User: The target is a HEPN domain-containing protein, or one domain of it, from an Acidobacteriota bacterium: MQQLREHQRMQLESRPASSARPPLVASPAPRDVWWEHCRNNLGIARLLVHEGRPEALVATACWMAVESACRAALEQAGLPYAGDLEASLEQLAAPPDIWELQQLGRPARRLAGAERAVAWMASYLKRMAPDRTWGY
The starting nanobody is: QVQLQESGGGLVQAGGSLRLSCAASGSISNFNLVGWYRQAPGKQRELVAHSIGKGGTEYADSVKGRFTISRDNAKNTVYLQMNSLKPEDTAVYYCNAFLLGSDLEEYDYWGQGTQVTVSS

In silico complex, binder last:
């Protein structure tokens, strides 16, 4: 909060007072876009489980949440997506069992596995980028 | 439990080079981060370089282009090649390894440090 206000103040001091809108800010960092995708898909997965929706829909939302979290972690690490989720988690040196936990299963178990995989990547990102929060 | 031991520090003239080694008592291939931090007298410990996952690297801006981190998983050893050394690189250099388990437990290991002194 305070550093944002100081940043904004310096920008205003370096520009003429005018009716011009603030400069267009570059798009959010890909890491942060992927994290928002993770949050959105995990939210969808939770809702689908709560409403008793079909296993296939839950599985898709869970997979998308975990993949999006992995892509956020890869962006932070400066590593490319390795063609599939398992290989990409391996690039992060992620424990193999977080991949296994989000595999096929009943909806509630699949959601629990996705939650654990996302939690792992949130903790990873907290270590790598400690000056922001990684809520999910 | 993993133990880390640094070596290769010493006194060197500005413009010179040093190579630090960090030997681990166990496998480092599964660590999420291995790398180097440094602390100069009266300053906070700061990141120098990370070897990330299976192939990523990260460097502090002040050392980019001059320092190179590498590792040899077969020897459980992490290296820091330091070229074009400056007096402001004078510090104790610490090896660090970080492991995040599937249980979300964080395991953070530190060496004892090795002194690097760059004279002008």
């Amino acid at each position: 909060m305070q550093q944002l206000r100081e940043h904004q103040r310096m920008q205003l001091e370096s520009r003429p007072a005018s009716s011009a809108r603030p400069p267009l800010v570059a798009s959010p960092a890909p890491r942060d876009v992927w994290w928002e995708h993770c949050r959105n898909n995990l939210g969808i997965a939770r809702l689908l489980v709560h409403e008793g929706r079909p296993e296939a829909l839950v599985a898709t939302a869970c997979w998308m949440a975990v993949e999006s979290a992995c892509r956020a972690a890869l962006e932070q690490a400066g590593l490319p997506y390795a063609g599939d989720l398992e290989a990409s988690l391996e690039q992060l040196a992620a424990p193999p069992d977080i991949w296994e936990l989000q595999q096929l299963g009943r909806p509630a178990r699949r959601l629990a596995g996705a939650e654990r995989a996302v939690a792992w990547m949130a903790s990873y990102l907290k270590r790598m980028a400690p000056d922001r929060t990684w809520g999910y | 439990q993993v133990q880390l031991q640094e070596s290769g520090g010493g006194l060197v003239q500005a413009g010179g080079s040093l190579r630090l080694s960090c030997a681990a008592s166990g496998s480092i291939s599964n660590f999420n981060l291995v790398g180097w931090y440094r602390q100069a007298p009266g300053k906070q410990r700061e990141l120098v370089a990370h070897s990330i996952g299976k192939g990523g690297t990260e460097y502090a801006d002040s050392v980019k282009g001059r320092f190179t981190i590498s590792r040899d998983n077969a020897k459980n050893t992490v290296y820091l090649q330091m070229n074009s050394l400056k007096p402001e690189d004078t510090a104790v250099y610490y090896c660090n390894a970080f492991l995040l388990g599937s249980d979300l437990e964080e395991y953070d290991y530190w060496g004892q440090g090795t002194q690097v002194t760059v004279s002008s």
Where do they meet?

Model: Numbering each chain sequentially, the nanobody's CDR3 lies along the target helix from Arg116 to Met128, while CDR1 and CDR2 reach the target's Ala77 and Gln91 to Ala93. All structures and binding effects here are computed estimates, untested by experiment. Each design makes substitutions in the incumbent, the best nanobody so far, and is compared with it.

User: Leu100 in CDR3 rests against target Trp120, Ser123 and Tyr124, its backbone hydrogen-bonding to Trp120. Tell me if Leu100 to Asp compromises binding.

Model: Yes, predicted binding is severely compromised, and no reliable pose emerges. Burying a carboxylate between aromatic rings probably costs too much lost hydration.

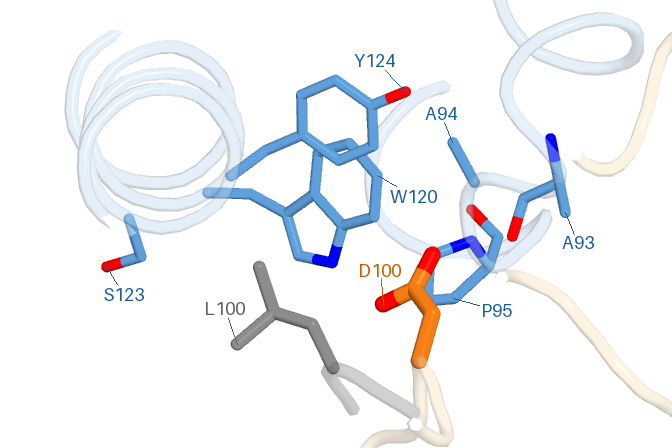
Leu100 to Asp, overlaid on the incumbent's pose, with the old side chain gray, the new one orange, and target residues including Trp120 and Tyr124 blue. Each close-up shows one of several predicted models, with close polar atoms joined by dashes; the text follows the consensus of the predictions, so the two can differ.

User: Phe98 in CDR3 lies against target Arg127. Would Phe98 to Ile be a step backward?

Model: Yes, predicted binding worsens greatly, leaving the pose uncertain. Isoleucine is hydrophobic, but arginine's flat, charged tip probably prefers an aromatic face.

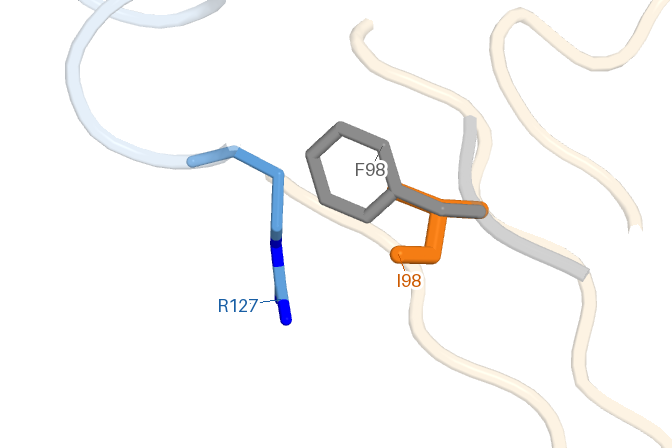
Phe98 to Ile beside target Arg127.

User: Phe31 in CDR1 grazes target Ala93, and Gly55 in CDR2 grazes target Leu79. Rate Phe31 to Gly with Gly55 to Asn as positive, negative, or null for affinity.

Model: Strongly negative in the prediction, with no dependable pose. Such faint contacts don't explain it; either substitution might alter its loop's shape.

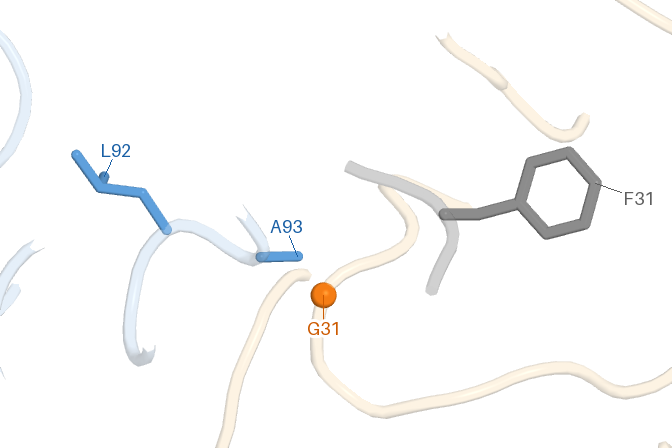
Phe31 to Gly, overlaid near target Leu92 and Ala93.

User: In CDR3, Leu104 touches target Ala119 and Trp120, while Glu105 has no lasting contact. Tell me if Leu104 to Phe, Glu105 to Asp and Gly55 to Asn together compromise binding.

Model: Yes, heavily: the model finds no convincing placement. Phenylalanine may crowd the helix, but Asn55 recurs too, so the cause is unresolved.

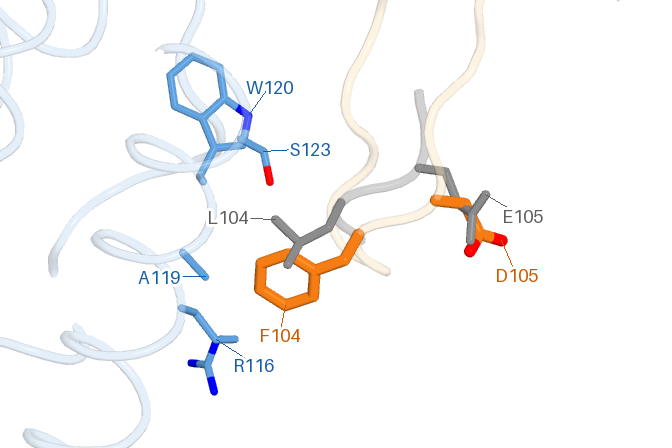
Leu104 to Phe and Glu105 to Asp near target Ala119 and Trp120.

User: Lys54 in CDR2 contacts target Gln91 and Ala93, with a backbone-to-backbone hydrogen bond to Gln91. Would Lys54 to Tyr be a step backward?

Model: Yes, modeled binding worsens. Tyrosine touches target Glu90 and Gln91 but loses the backbone bond and Ala93. A flexible, positive side chain probably suits this acidic neighborhood better.

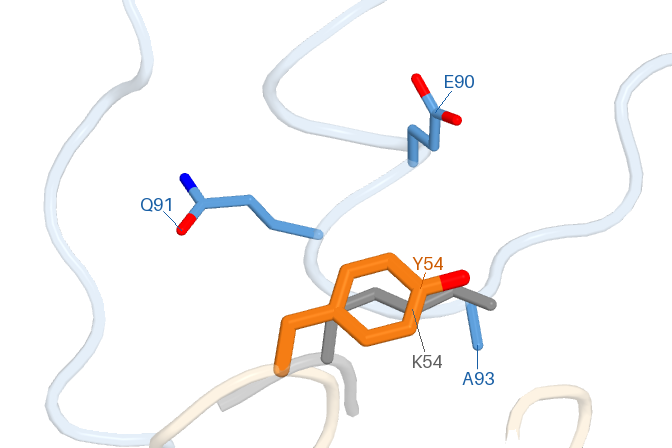
Lys54 to Tyr beside target Glu90, Gln91 and Ala93.

User: Asp108 in CDR3 forms a salt bridge with target Arg127. Rate Asp108 to Glu, combined with Lys54 to Arg and Leu100 to Tyr.

Model: Very negative, going by the prediction, and the pose is unreliable. Both charges are preserved, so tyrosine's bulk is a suspect, though a longer acid could also misalign the bridge.

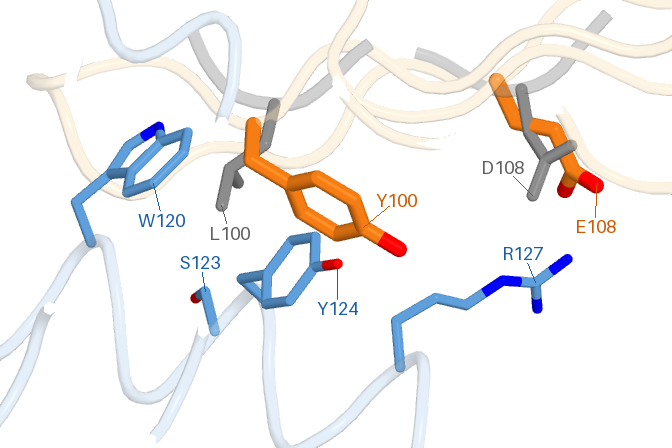
Leu100 to Tyr and Asp108 to Glu near target Trp120, Tyr124 and Arg127.

User: Back at the ring facing target Arg127, tell me if Phe98 to Arg compromises binding.

Model: Yes, expected binding falls steeply, with no settled pose. The substitution removes the aromatic face and probably brings like charges together.

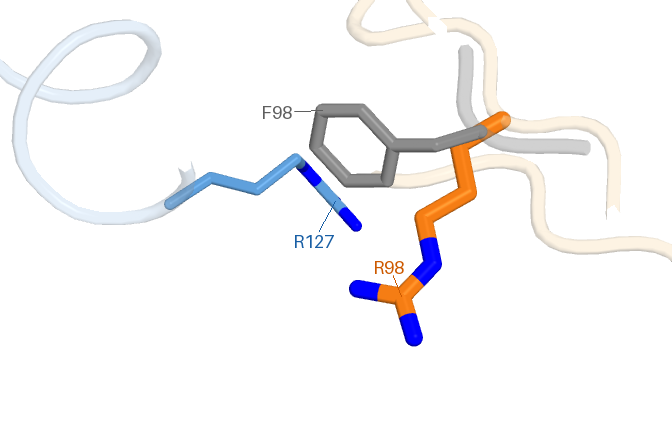
Phe98 to Arg beside target Arg127.

User: Asn32 in CDR1 hydrogen-bonds to the target backbone at Leu92 and Ala93 and touches Trp120 and Tyr124. Ile52 in CDR2 contacts target Ala77 and Met128. Would arginine at both be a step backward?

Model: Yes, a long one in the model, which cannot place the nanobody reliably. Long, charged side chains probably fit poorly in one or both of these uncharged spots.

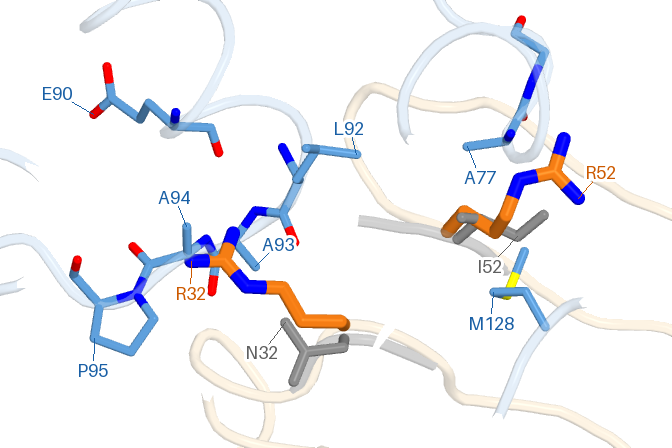
Asn32 to Arg and Ile52 to Arg, overlaid near target Ala77, Leu92, Ala93 and Met128.

User: Asp103 in CDR3 only brushes target Arg116. Rate Asp103 to Pro with Asn32 to Ser and Ile52 to Val.

Model: Predicted to be sharply negative, without a trustworthy pose. Serine and valine may fall short of their partners, and proline may constrain the loop; their effects can't be separated.

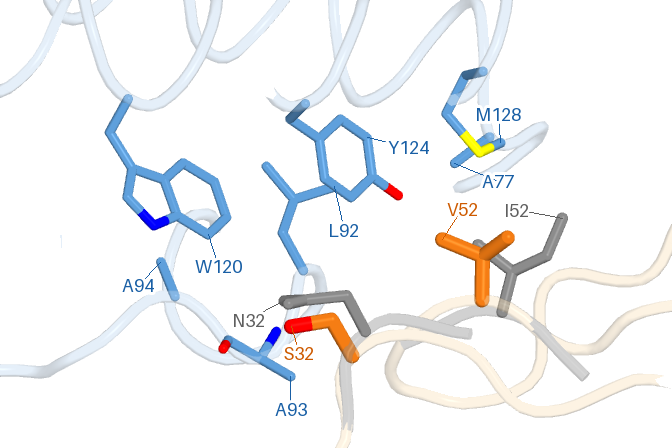
Asn32 to Ser and Ile52 to Val, overlaid near target Ala77, Leu92, Ala93 and Met128.

User: Tell me if Asp103 to Ser with Leu104 to Ser, beside target Arg116, Ala119 and Trp120, compromises binding.

Model: Yes, predicted binding suffers badly and the pose is indeterminate. Losing leucine's hydrophobic cover on Trp120 is a plausible cause, though it isn't isolated.

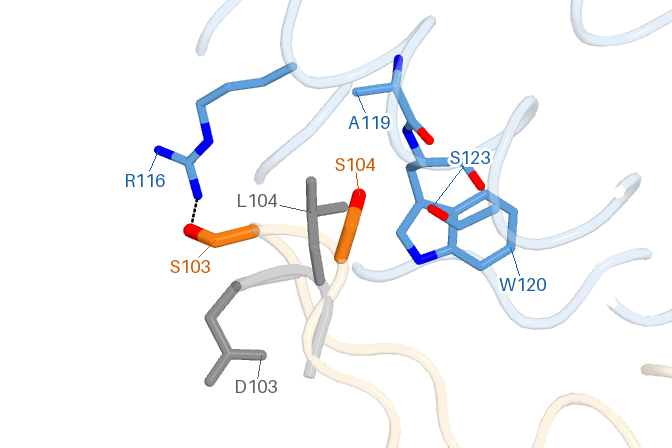
Asp103 to Ser and Leu104 to Ser near target Arg116, Ala119 and Trp120.

User: Gly53 in CDR2 skims target Gln91 to Ala93. Ser102 in CDR3 touches target Pro95 and hydrogen-bonds to Asp97 and, through backbone, Arg116. Would Gly53 to Leu with Ser102 to Glu be a step backward?

Model: Yes, modeled binding is far worse, with no clear pose. Glutamate may repel target Asp97, and leucine may lack room.

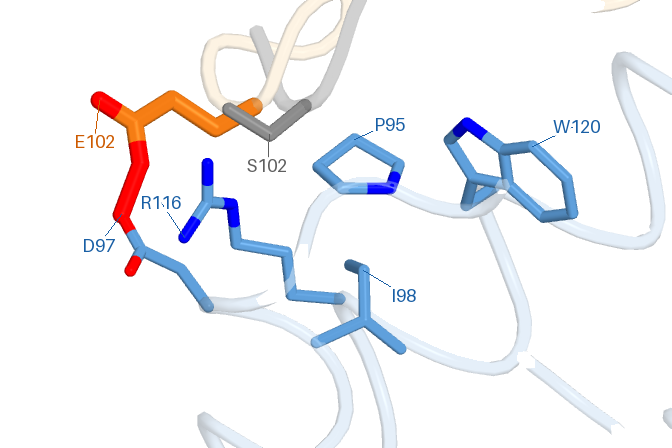
Ser102 to Glu near target Pro95, Asp97 and Arg116.

User: Gly56 in CDR2 lightly touches target Ala77 and Leu79. Rate Gly56 to Ser with Leu100 to Phe and Ser102 to His.

Model: Strongly negative by prediction, and no credible pose forms. All three add bulk, so crowding is plausible. The starting nanobody remains the incumbent.

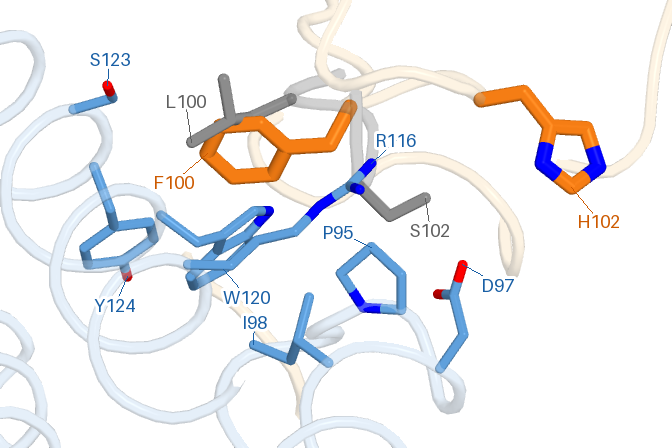
Leu100 to Phe and Ser102 to His, overlaid near target Asp97, Trp120 and Tyr124.

User: Phe98 faces target Arg127, and Leu100 spans target Trp120, Ser123 and Tyr124. Tell me if Phe98 to Trp with Leu100 to Met compromises binding.

Model: It doesn't; predicted binding strengthens, making this the incumbent. Trp98 reaches target Tyr124 as well as Arg127. Met100 gives up Tyr124 but keeps its other contacts, and the nanobody's Leu33 gains Arg127. The broader aromatic face may be responsible, though neither substitution appears alone.

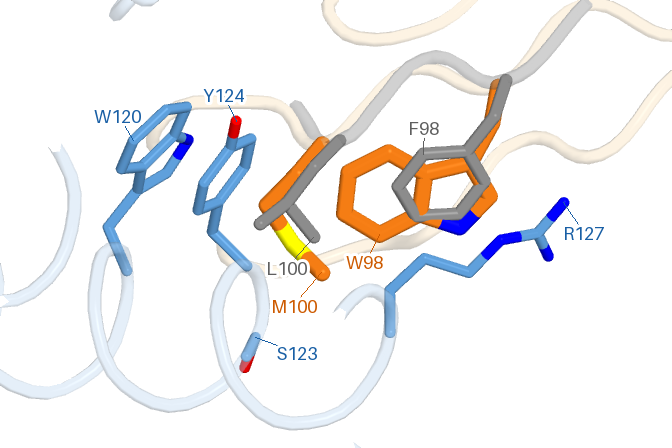
Phe98 to Trp and Leu100 to Met against target Trp120, Tyr124 and Arg127.

User: Asn32 bonds to the backbone of target Leu92 and Ala93, and Asp108 pairs with target Arg127. Would Asn32 to His with Asp108 to Ser be a step backward?

Model: Yes, predicted binding drops a long way. His32 keeps the Ala93 bond and Trp120 contact and gains Ala94 and Pro95, but loses Leu92 and Tyr124. Ser108 holds no steady contact. Trp98 also loses target Tyr124, and Ser102 loses target Pro95. The new contacts apparently can't repay the broken salt bridge and other losses.

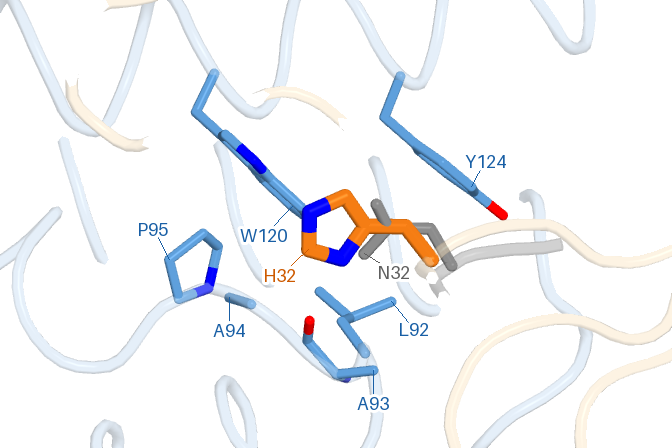
Asn32 to His among target Leu92, Ala93, Pro95 and Trp120.

User: Lys54 meets target Gln91 and Ala93, Met100 meets target Trp120 and Ser123, and Asp103 brushes target Arg116. Rate Lys54 to Arg with Met100 to Leu and Asp103 to Ser.

Model: Positive, the model suggests, and this becomes the incumbent, retaining Trp98. Arg54 keeps the Gln91 backbone bond and adds a salt bridge to target Glu90. Leu100 recovers target Tyr124, and Ser103 hydrogen-bonds to target Arg116. Any could contribute. Arg54 and Ser103 each appeared in a much poorer design, so their companions there, or the absence of Trp98, probably mattered.

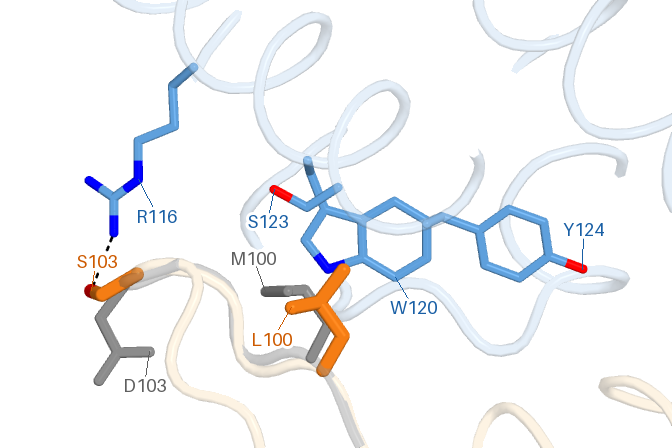
Met100 to Leu and Asp103 to Ser near target Arg116, Trp120 and Tyr124.

User: Glu58 in CDR2 makes marginal contact with target Met128. Tell me if Glu58 to Gln compromises binding.

Model: No, it improves predicted binding and is kept. Gln58 hydrogen-bonds to the backbone of target Met128, probably because an amide can donate to a carbonyl, which a carboxylate cannot. The nanobody's Leu33 and Ile52 now touch target Tyr124, and Asn32 gains a backbone hydrogen bond to it while losing Trp120.

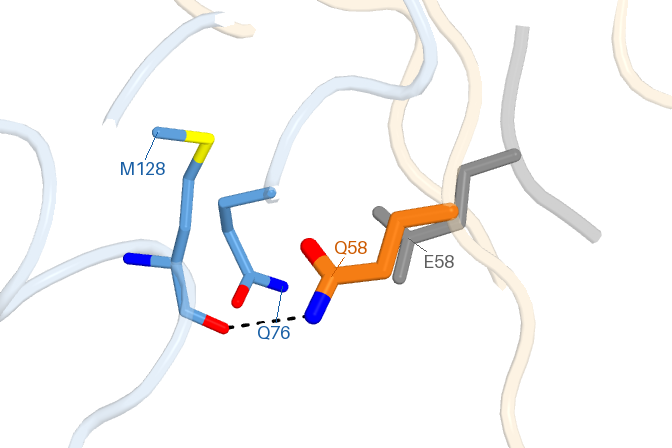
Glu58 to Gln near target Gln76 and Met128.

User: Which design is best overall?

Model: That one, carrying Lys54 to Arg, Glu58 to Gln, Phe98 to Trp and Asp103 to Ser. Its modeled interface is confident, and its predicted binding far exceeds the start's.
Its sequence is: QVQLQESGGGLVQAGGSLRLSCAASGSISNFNLVGWYRQAPGKQRELVAHSIGRGGTQYADSVKGRFTISRDNAKNTVYLQMNSLKPEDTAVYYCNAWLLGSSLEEYDYWGQGTQVTVSS

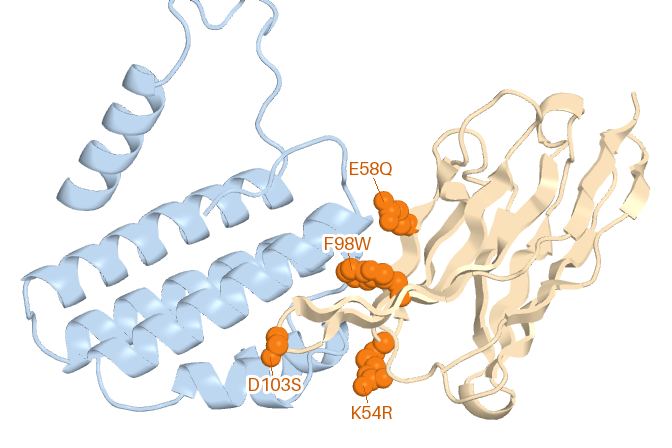
The final complex, with the target pale blue, the nanobody pale orange, and side chains differing from the start as orange spheres.

User: What does this target want from a binder?

Model: The predictions favor nonpolar cover along the target's Trp120 to Met128: an aromatic at binder position 98, leucine at 100 and 104, and Leu33 and Ile52 alongside. Around that, they favor matched polar partners: Asp108 for target Arg127, Arg54 for Glu90, serines at 102 and 103 for Asp97 and Arg116, and amides at 32 and 58 for the target's backbone.

They disfavor isoleucine or arginine at 98, aspartate at 100 and tyrosine at 54. Less certainly, since the evidence comes from combined substitutions, they argue against aromatics at 100, replacing Asn32, Ser102, Leu104 or Asp108, and adding side chains to the CDR2 glycines.